Designing a minibinder against Merluccius polli cystatin

The target is cystatin from Merluccius polli.

Target sequence: MIWKTCFLVAALAAGTGLAVMTGGYINATITDPEVQDAMKFALVKHNEGTNDMFLRQVARVIKAEQQLVSGMNYRFTVDLGKTACRKGGVKTECPIHEDPQLAQTYRCTFVVYRHWRGTTSLTSTQCVI

Starting binder: LQELLQMRQQVMDEYNQVAYQVRANPGAPEEQKKELASELKNMKKFLKVLAEQIAIAEAAQNQ

All structures and binding outcomes here are computed predictions rather than measurements.

Flag on p.Met7Phe + p.Glu14Ala: possibly a large affinity loss, as modelled. In the starting binder, both first-helix residues lie against target Trp116, and Glu14 also hydrogen-bonds to it and salt-bridges target Arg117. Alanine can make neither bond, but the variant has no reliable placement, so the cause is uncertain.

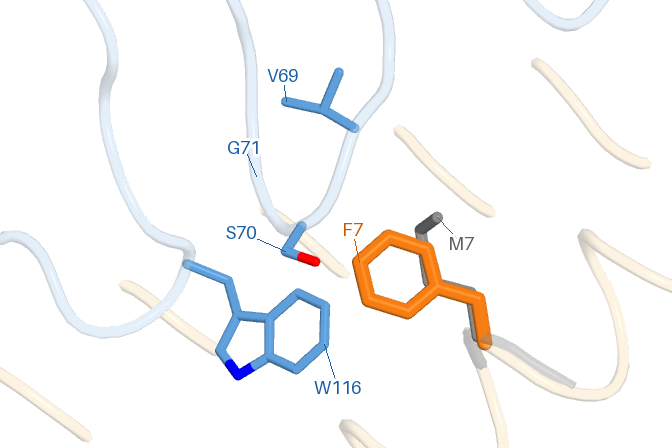
Here p.Met7Phe is overlaid on the earlier pose near target Val69 and Trp116, with the old side chain gray, the new one orange and target residues blue. Each close-up shows one of several predicted models, with close polar atoms joined by dashes; the text goes by what most predictions agree on, which may be fewer bonds.

Should p.Ala60Tyr be made, predicted recognition of the target stays about the same. The binder shifts, but neither side chain at this second-helix position keeps a steady contact. The starting binder remains the current lead.

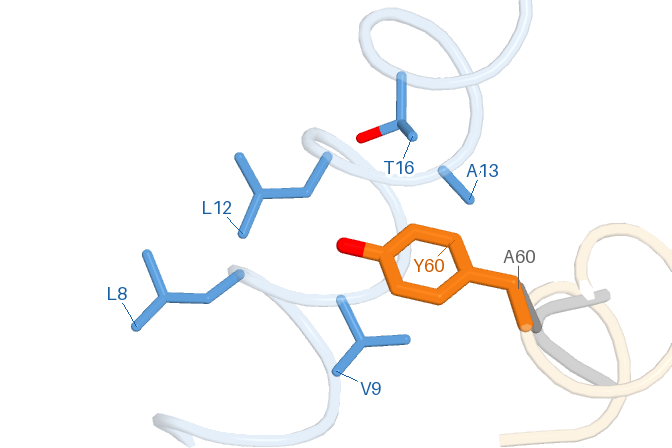
Position 60 in p.Ala60Tyr, with the old binder overlaid on the new pose, near target Leu12, Ala13 and Thr16.

The p.Glu14Ser + p.Lys45Thr variant is predicted to bind less strongly and cannot be placed confidently. Short, neutral side chains replace the binder's salt-bridge partners for target Arg117 and Glu34, respectively. Either missing charge could matter.

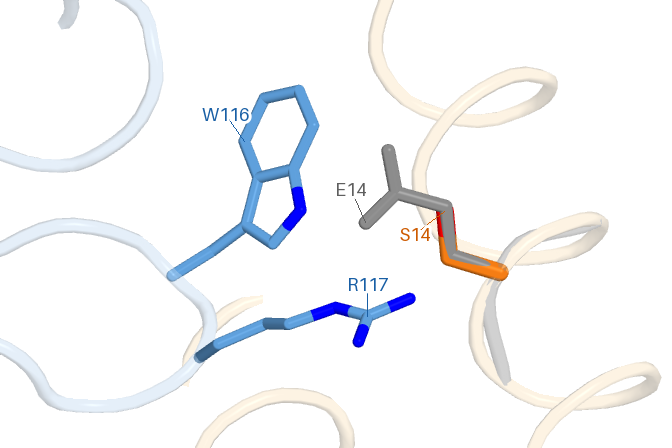
An overlay of p.Glu14Ser on the earlier pose, beside target Trp116 and Arg117.

Computed for p.Glu14Asp + p.Leu36Lys: tighter binding, making this the current lead. The shorter Asp14 keeps its bonds to target Trp116 and Arg117 but stops packing on the tryptophan. Binder position 36 has no steady contact before or after. As the pose moves, binder Met7 trades target Trp116 for Val69, and binder Gln53 reaches target Met21. Neither change can be credited alone.

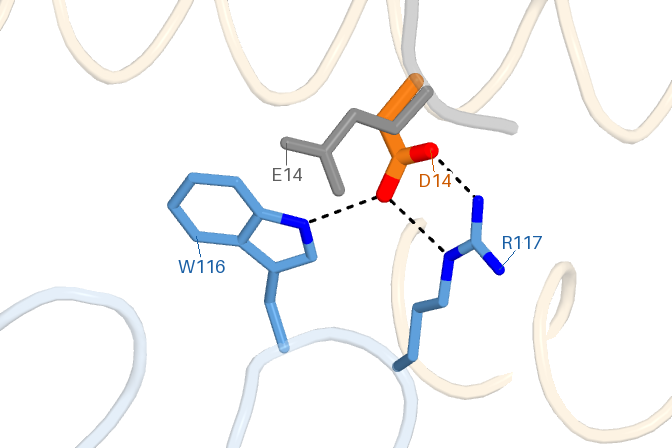
The p.Glu14Asp site with target Trp116 and Arg117.

Against the current lead, p.Gln53Tyr computes as positive for binding and is carried forward. Glutamine in the binder's second helix touched target Met21 and Leu68 and hydrogen-bonded to the Met21 backbone. In a shifted pose, tyrosine packs against target Val20, Ile26, Leu68 and Met72 and hydrogen-bonds to Gln66. A broad ring with a polar tip seems to suit this greasy patch and its polar edge.

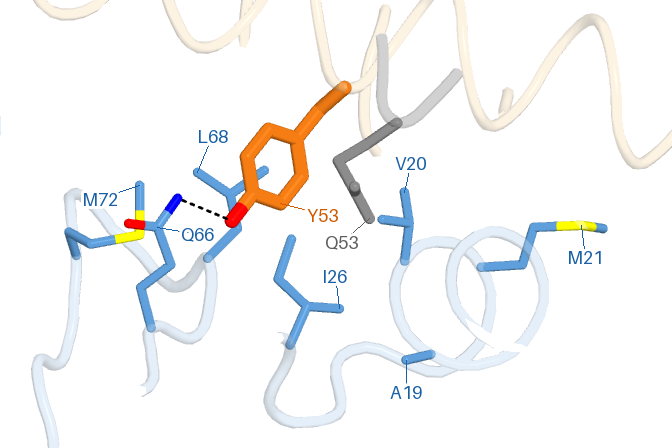
Target Val20, Ile26, Gln66, Leu68 and Met72 surround p.Gln53Tyr.

Flag on p.Tyr53Val: a large predicted affinity loss. The pose shifts, and valine retains only target Leu68. It is hydrophobic, but probably too short to span the patch, and it cannot hydrogen-bond to target Gln66.

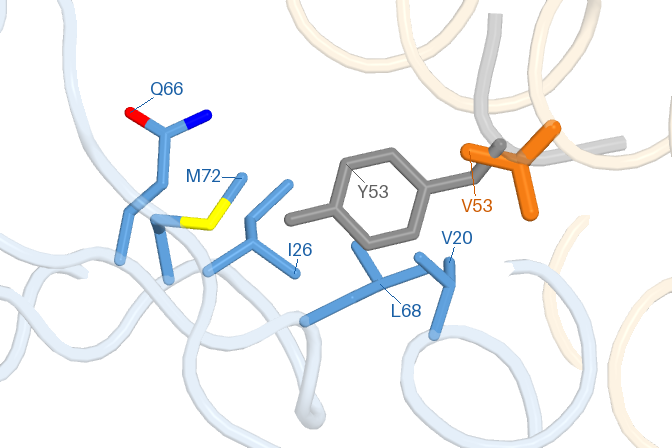
A close-up of p.Tyr53Val with target Val20, Ile26, Gln66, Leu68 and Met72.

Should p.Val11Leu + p.Tyr53Ala be made, recognition is expected to deteriorate sharply. Binder Leu11 sits on target Trp116 as valine did, while Ala53 only grazes target Leu68. Binder Phe46 picks up target Met72 in the altered pose, apparently too little to replace the tyrosine's contacts.

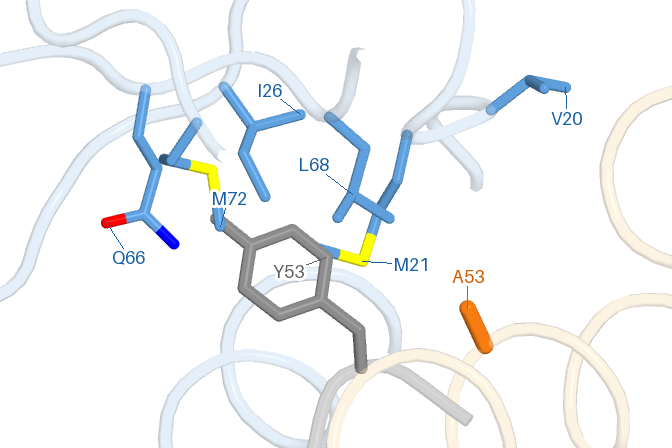
The p.Tyr53Ala site near target Val20, Gln66, Leu68 and Met72.

The p.Asp14Glu + p.Tyr53Gln variant, which restores two starting residues, is predicted to bind far less strongly. Glu14 regains packing on target Trp116, but Gln53 swaps the tyrosine's whole network for target Met21. The binder moves, its Leu4 gaining target Met21 and its Met7 losing target Leu68. The missing ring is the likelier cause.

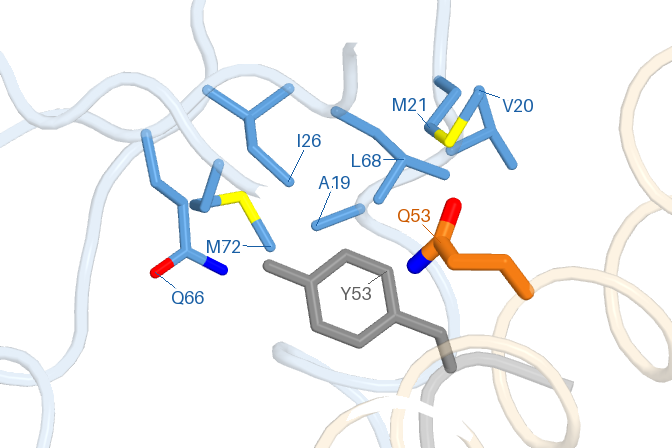
Target Val20, Met21, Gln66 and Leu68 appear around p.Tyr53Gln.

Computed for p.Asn42Phe + p.Tyr53Leu: much weaker binding, with no dependable pose. Binder Asn42 hydrogen-bonded to target Arg114 and the Arg117 backbone, which phenylalanine's side chain cannot do. Leucine likewise lacks a polar group for target Gln66, so both changes are suspects.

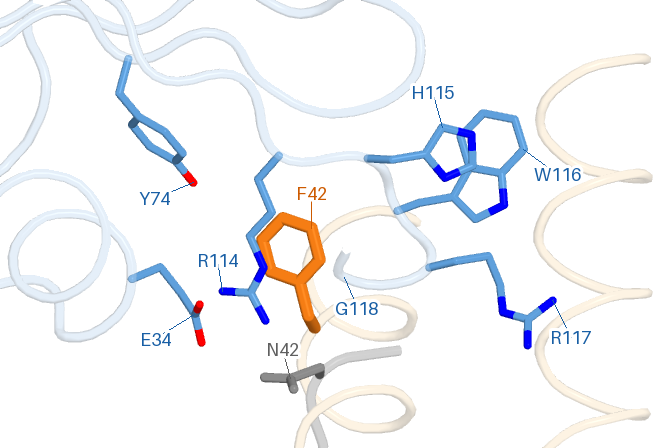
A view of p.Asn42Phe with target Arg114, Trp116, Arg117 and Gly118.

Against the current lead, p.Met43Tyr + p.Ala59Gly computes as strongly negative for binding, and its placement is uncertain. Binder Met43 nestled against target Trp116 and Arg117, with a backbone-to-backbone hydrogen bond to the former. A rigid ring may crowd that approach. Binder Ala59 had no steady contact, but glycine could loosen the helix.

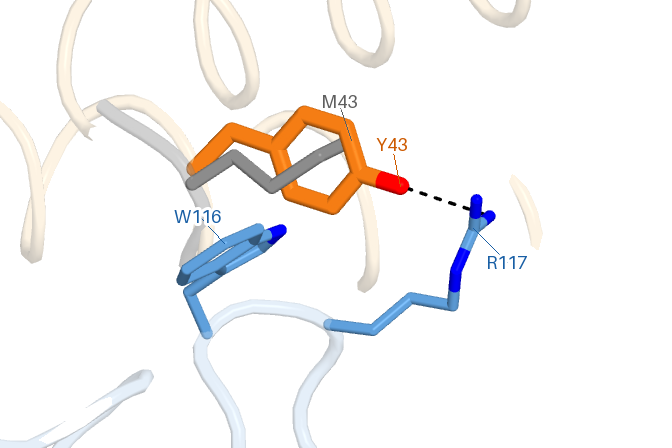
The p.Met43Tyr site beside target Trp116 and Arg117.

Flag on p.Val11His + p.Glu39Asp: possibly a large affinity loss, according to the prediction. His11 still packs on target Trp116, and Asp39 keeps the packing and salt bridge with target Arg117. However, the pose shifts: binder Gln10 loses its packing and Asp14 its hydrogen bond with target Trp116, while binder Met7 leaves target Leu68. A bulkier neighbour or shorter acid may unseat the first helix.

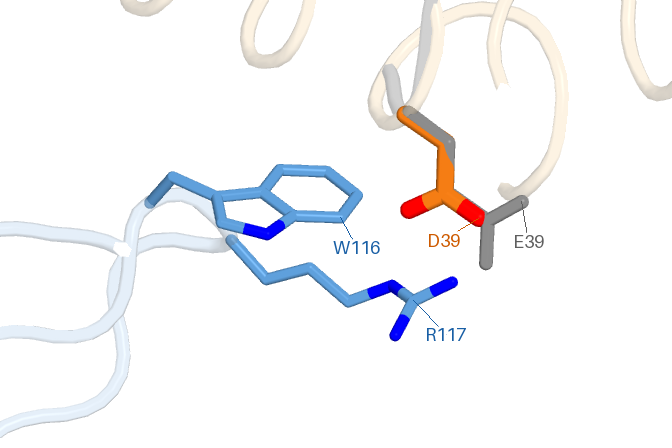
Position 39 in p.Glu39Asp, with the old binder overlaid on the new pose, near target Trp116 and Arg117.

Should p.Met7Phe + p.Val11Leu be made, modelled recognition deteriorates. Phe7 adds target Thr22 and Val69 to methionine's Leu68 contact, and Leu11 stays on target Trp116. As the binder shifts, target Met72 passes from binder Tyr53 to Phe46. Extra bulk on the first helix may disturb a better fit on the second.

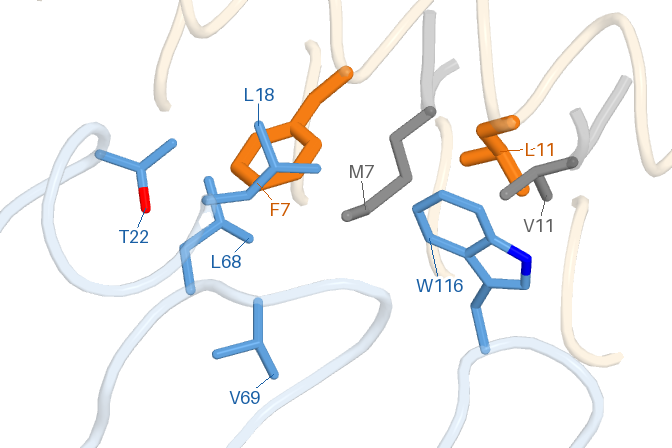
Both p.Met7Phe and p.Val11Leu, with target Thr22, Leu68, Val69 and Trp116.

The p.Met7Leu + p.Ala60Tyr variant is predicted to bind more strongly and becomes the current lead. Leu7 touches both target Leu68 and Trp116, where methionine reached only Leu68, though binder Gln10 leaves Trp116 as the pose adjusts. Ala60 merely brushed target Ala13 and Gly17, whereas Tyr60 covers Gly17, Leu18 and Met21. The same tyrosine made little difference earlier, so any benefit presumably depends on the surrounding changes.

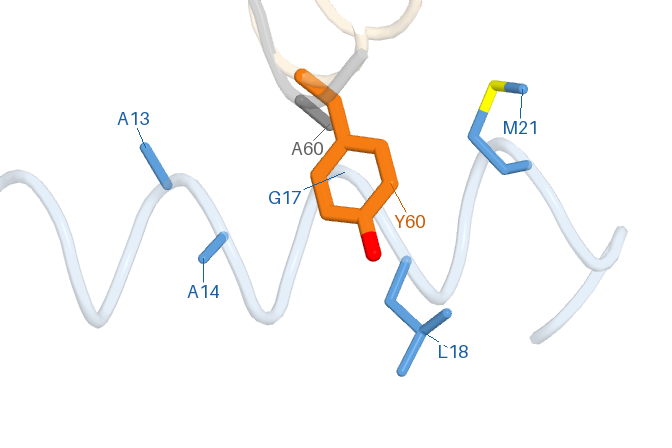
The p.Ala60Tyr site with target Gly17, Leu18 and Met21.

Computed for p.Tyr53Glu + p.Ile56Phe: much weaker binding. Glu53 keeps only target Leu68 and brings a charge to a largely nonpolar patch. Phe56 touches target Leu18 instead of isoleucine's Val20. In the shifted pose, binder Leu7 loses target Leu68 and binder Tyr60 loses target Gly17 and Leu18, suggesting widespread disruption.

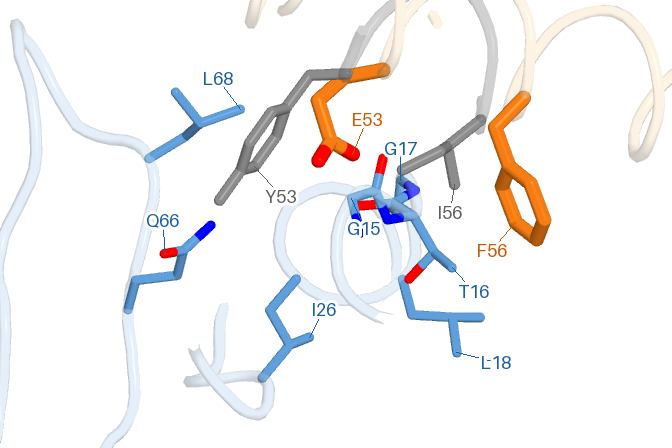
Both p.Tyr53Glu and p.Ile56Phe, with target Leu18, Ile26, Gln66 and Leu68.

Against the current lead, p.Lys45Phe + p.Tyr60His computes as negative for binding. Phe45 touches target Glu34 but cannot replace lysine's salt bridge. The smaller His60 retains target Gly17 and Met21 but loses Leu18. Either loss could contribute.

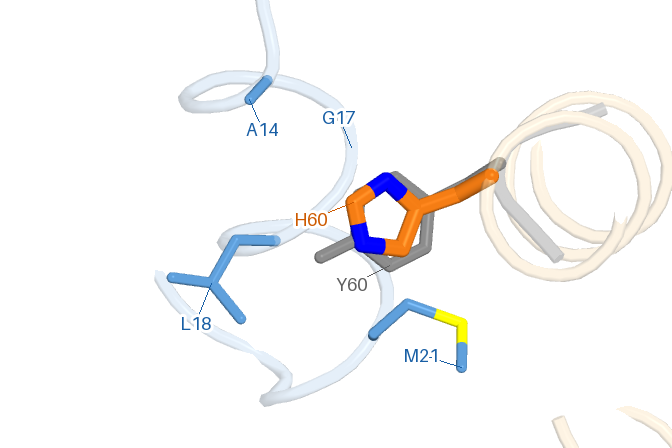
Target Gly17, Leu18 and Met21 appear beside p.Tyr60His.

Flag on p.Lys45Glu + p.Leu50Ala: a large predicted affinity loss, without a trustworthy pose. An acid replaces the binder lysine that paired with target Glu34, inviting repulsion. Binder Leu50 only skimmed target Leu68, although trimming it might also weaken the binder's own packing.

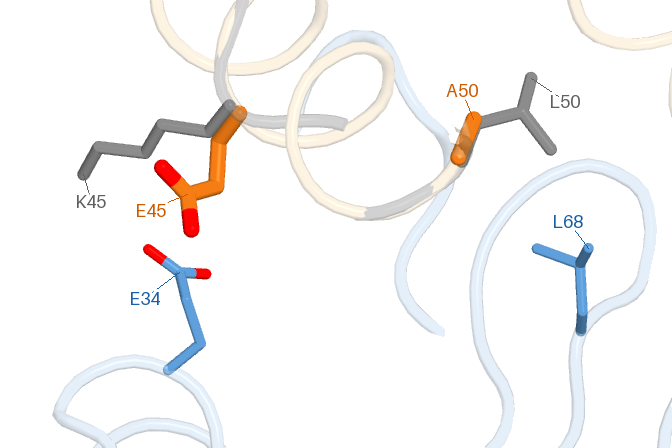
An overlay of p.Lys45Glu and p.Leu50Ala on the earlier pose, near target Glu34 and Leu68.

Should p.Asn42Ser + p.Tyr53Gln be made, recognition is expected to worsen greatly. Ser42 finds backbone hydrogen bonds to target Trp116 and Gly118 but gives up asparagine's bonds to Arg114 and Arg117. Gln53 scarcely reaches target Val20 and Met21, and binder Tyr60 loses target Leu18 and Met21. Removing Tyr53 could account for much of this, leaving serine's effect unclear.

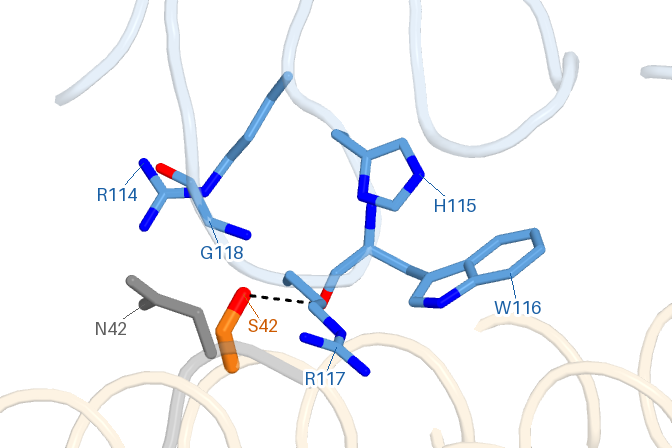
The p.Asn42Ser site with target Arg114, Trp116, Arg117 and Gly118.

The p.Leu7Met + p.Asp14Tyr variant is predicted to bind less strongly. Met7 keeps target Leu68 but loses Trp116. Tyr14 packs on target Trp116 and Arg117 and hydrogen-bonds to the latter, but forfeits aspartate's salt bridge and its bond to the tryptophan. Binder Met43 also loses its backbone bond to target Trp116, hinting that the ring crowds this loop.

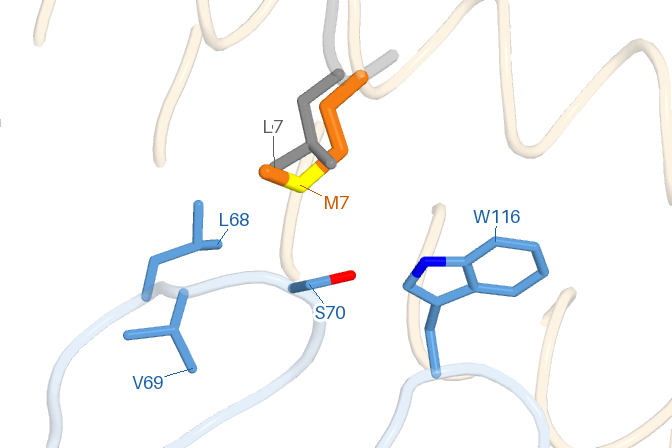
A close-up of p.Leu7Met with target Leu68, Val69 and Trp116.

The best design overall carries p.Met7Leu + p.Glu14Asp + p.Leu36Lys + p.Gln53Tyr + p.Ala60Tyr. It has a confidently modelled interface and is predicted to bind far better than the starting binder.

Final binder: LQELLQLRQQVMDDYNQVAYQVRANPGAPEEQKKEKASELKNMKKFLKVLAEYIAIAEAYQNQ

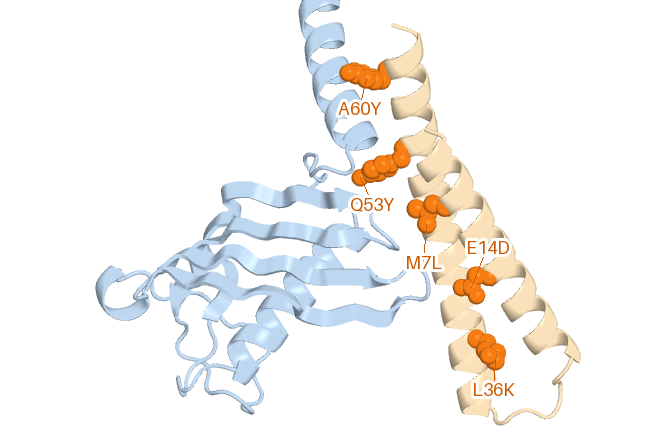
The final complex, with the target pale blue, the binder pale orange and side chains that differ from the start as orange spheres.

The predictions favor a close fit around the target's Trp116–Arg117 loop. Binder Leu7, Val11, Met43 and Phe46 provide nonpolar packing on the tryptophan, and the acids Asp14 and Glu39 pair with the arginine. Binder Asn42 supplies hydrogen bonds to that stretch, while a positive charge at binder position 45 complements target Glu34.

The clearest preference is for tyrosine at binder position 53, covering target Val20, Ile26, Leu68 and Met72 while hydrogen-bonding to Gln66. Binder Ile56 and Tyr60 extend the nonpolar contact along the target helix from Gly17 to Met21.

Above all, the predictions argue against smaller or charged replacements for binder Tyr53. They also disfavor removing the charges at binder positions 14 and 45, or adding bulk at 7, 11, 42 and 43, though those lessons come from paired changes and are less certain.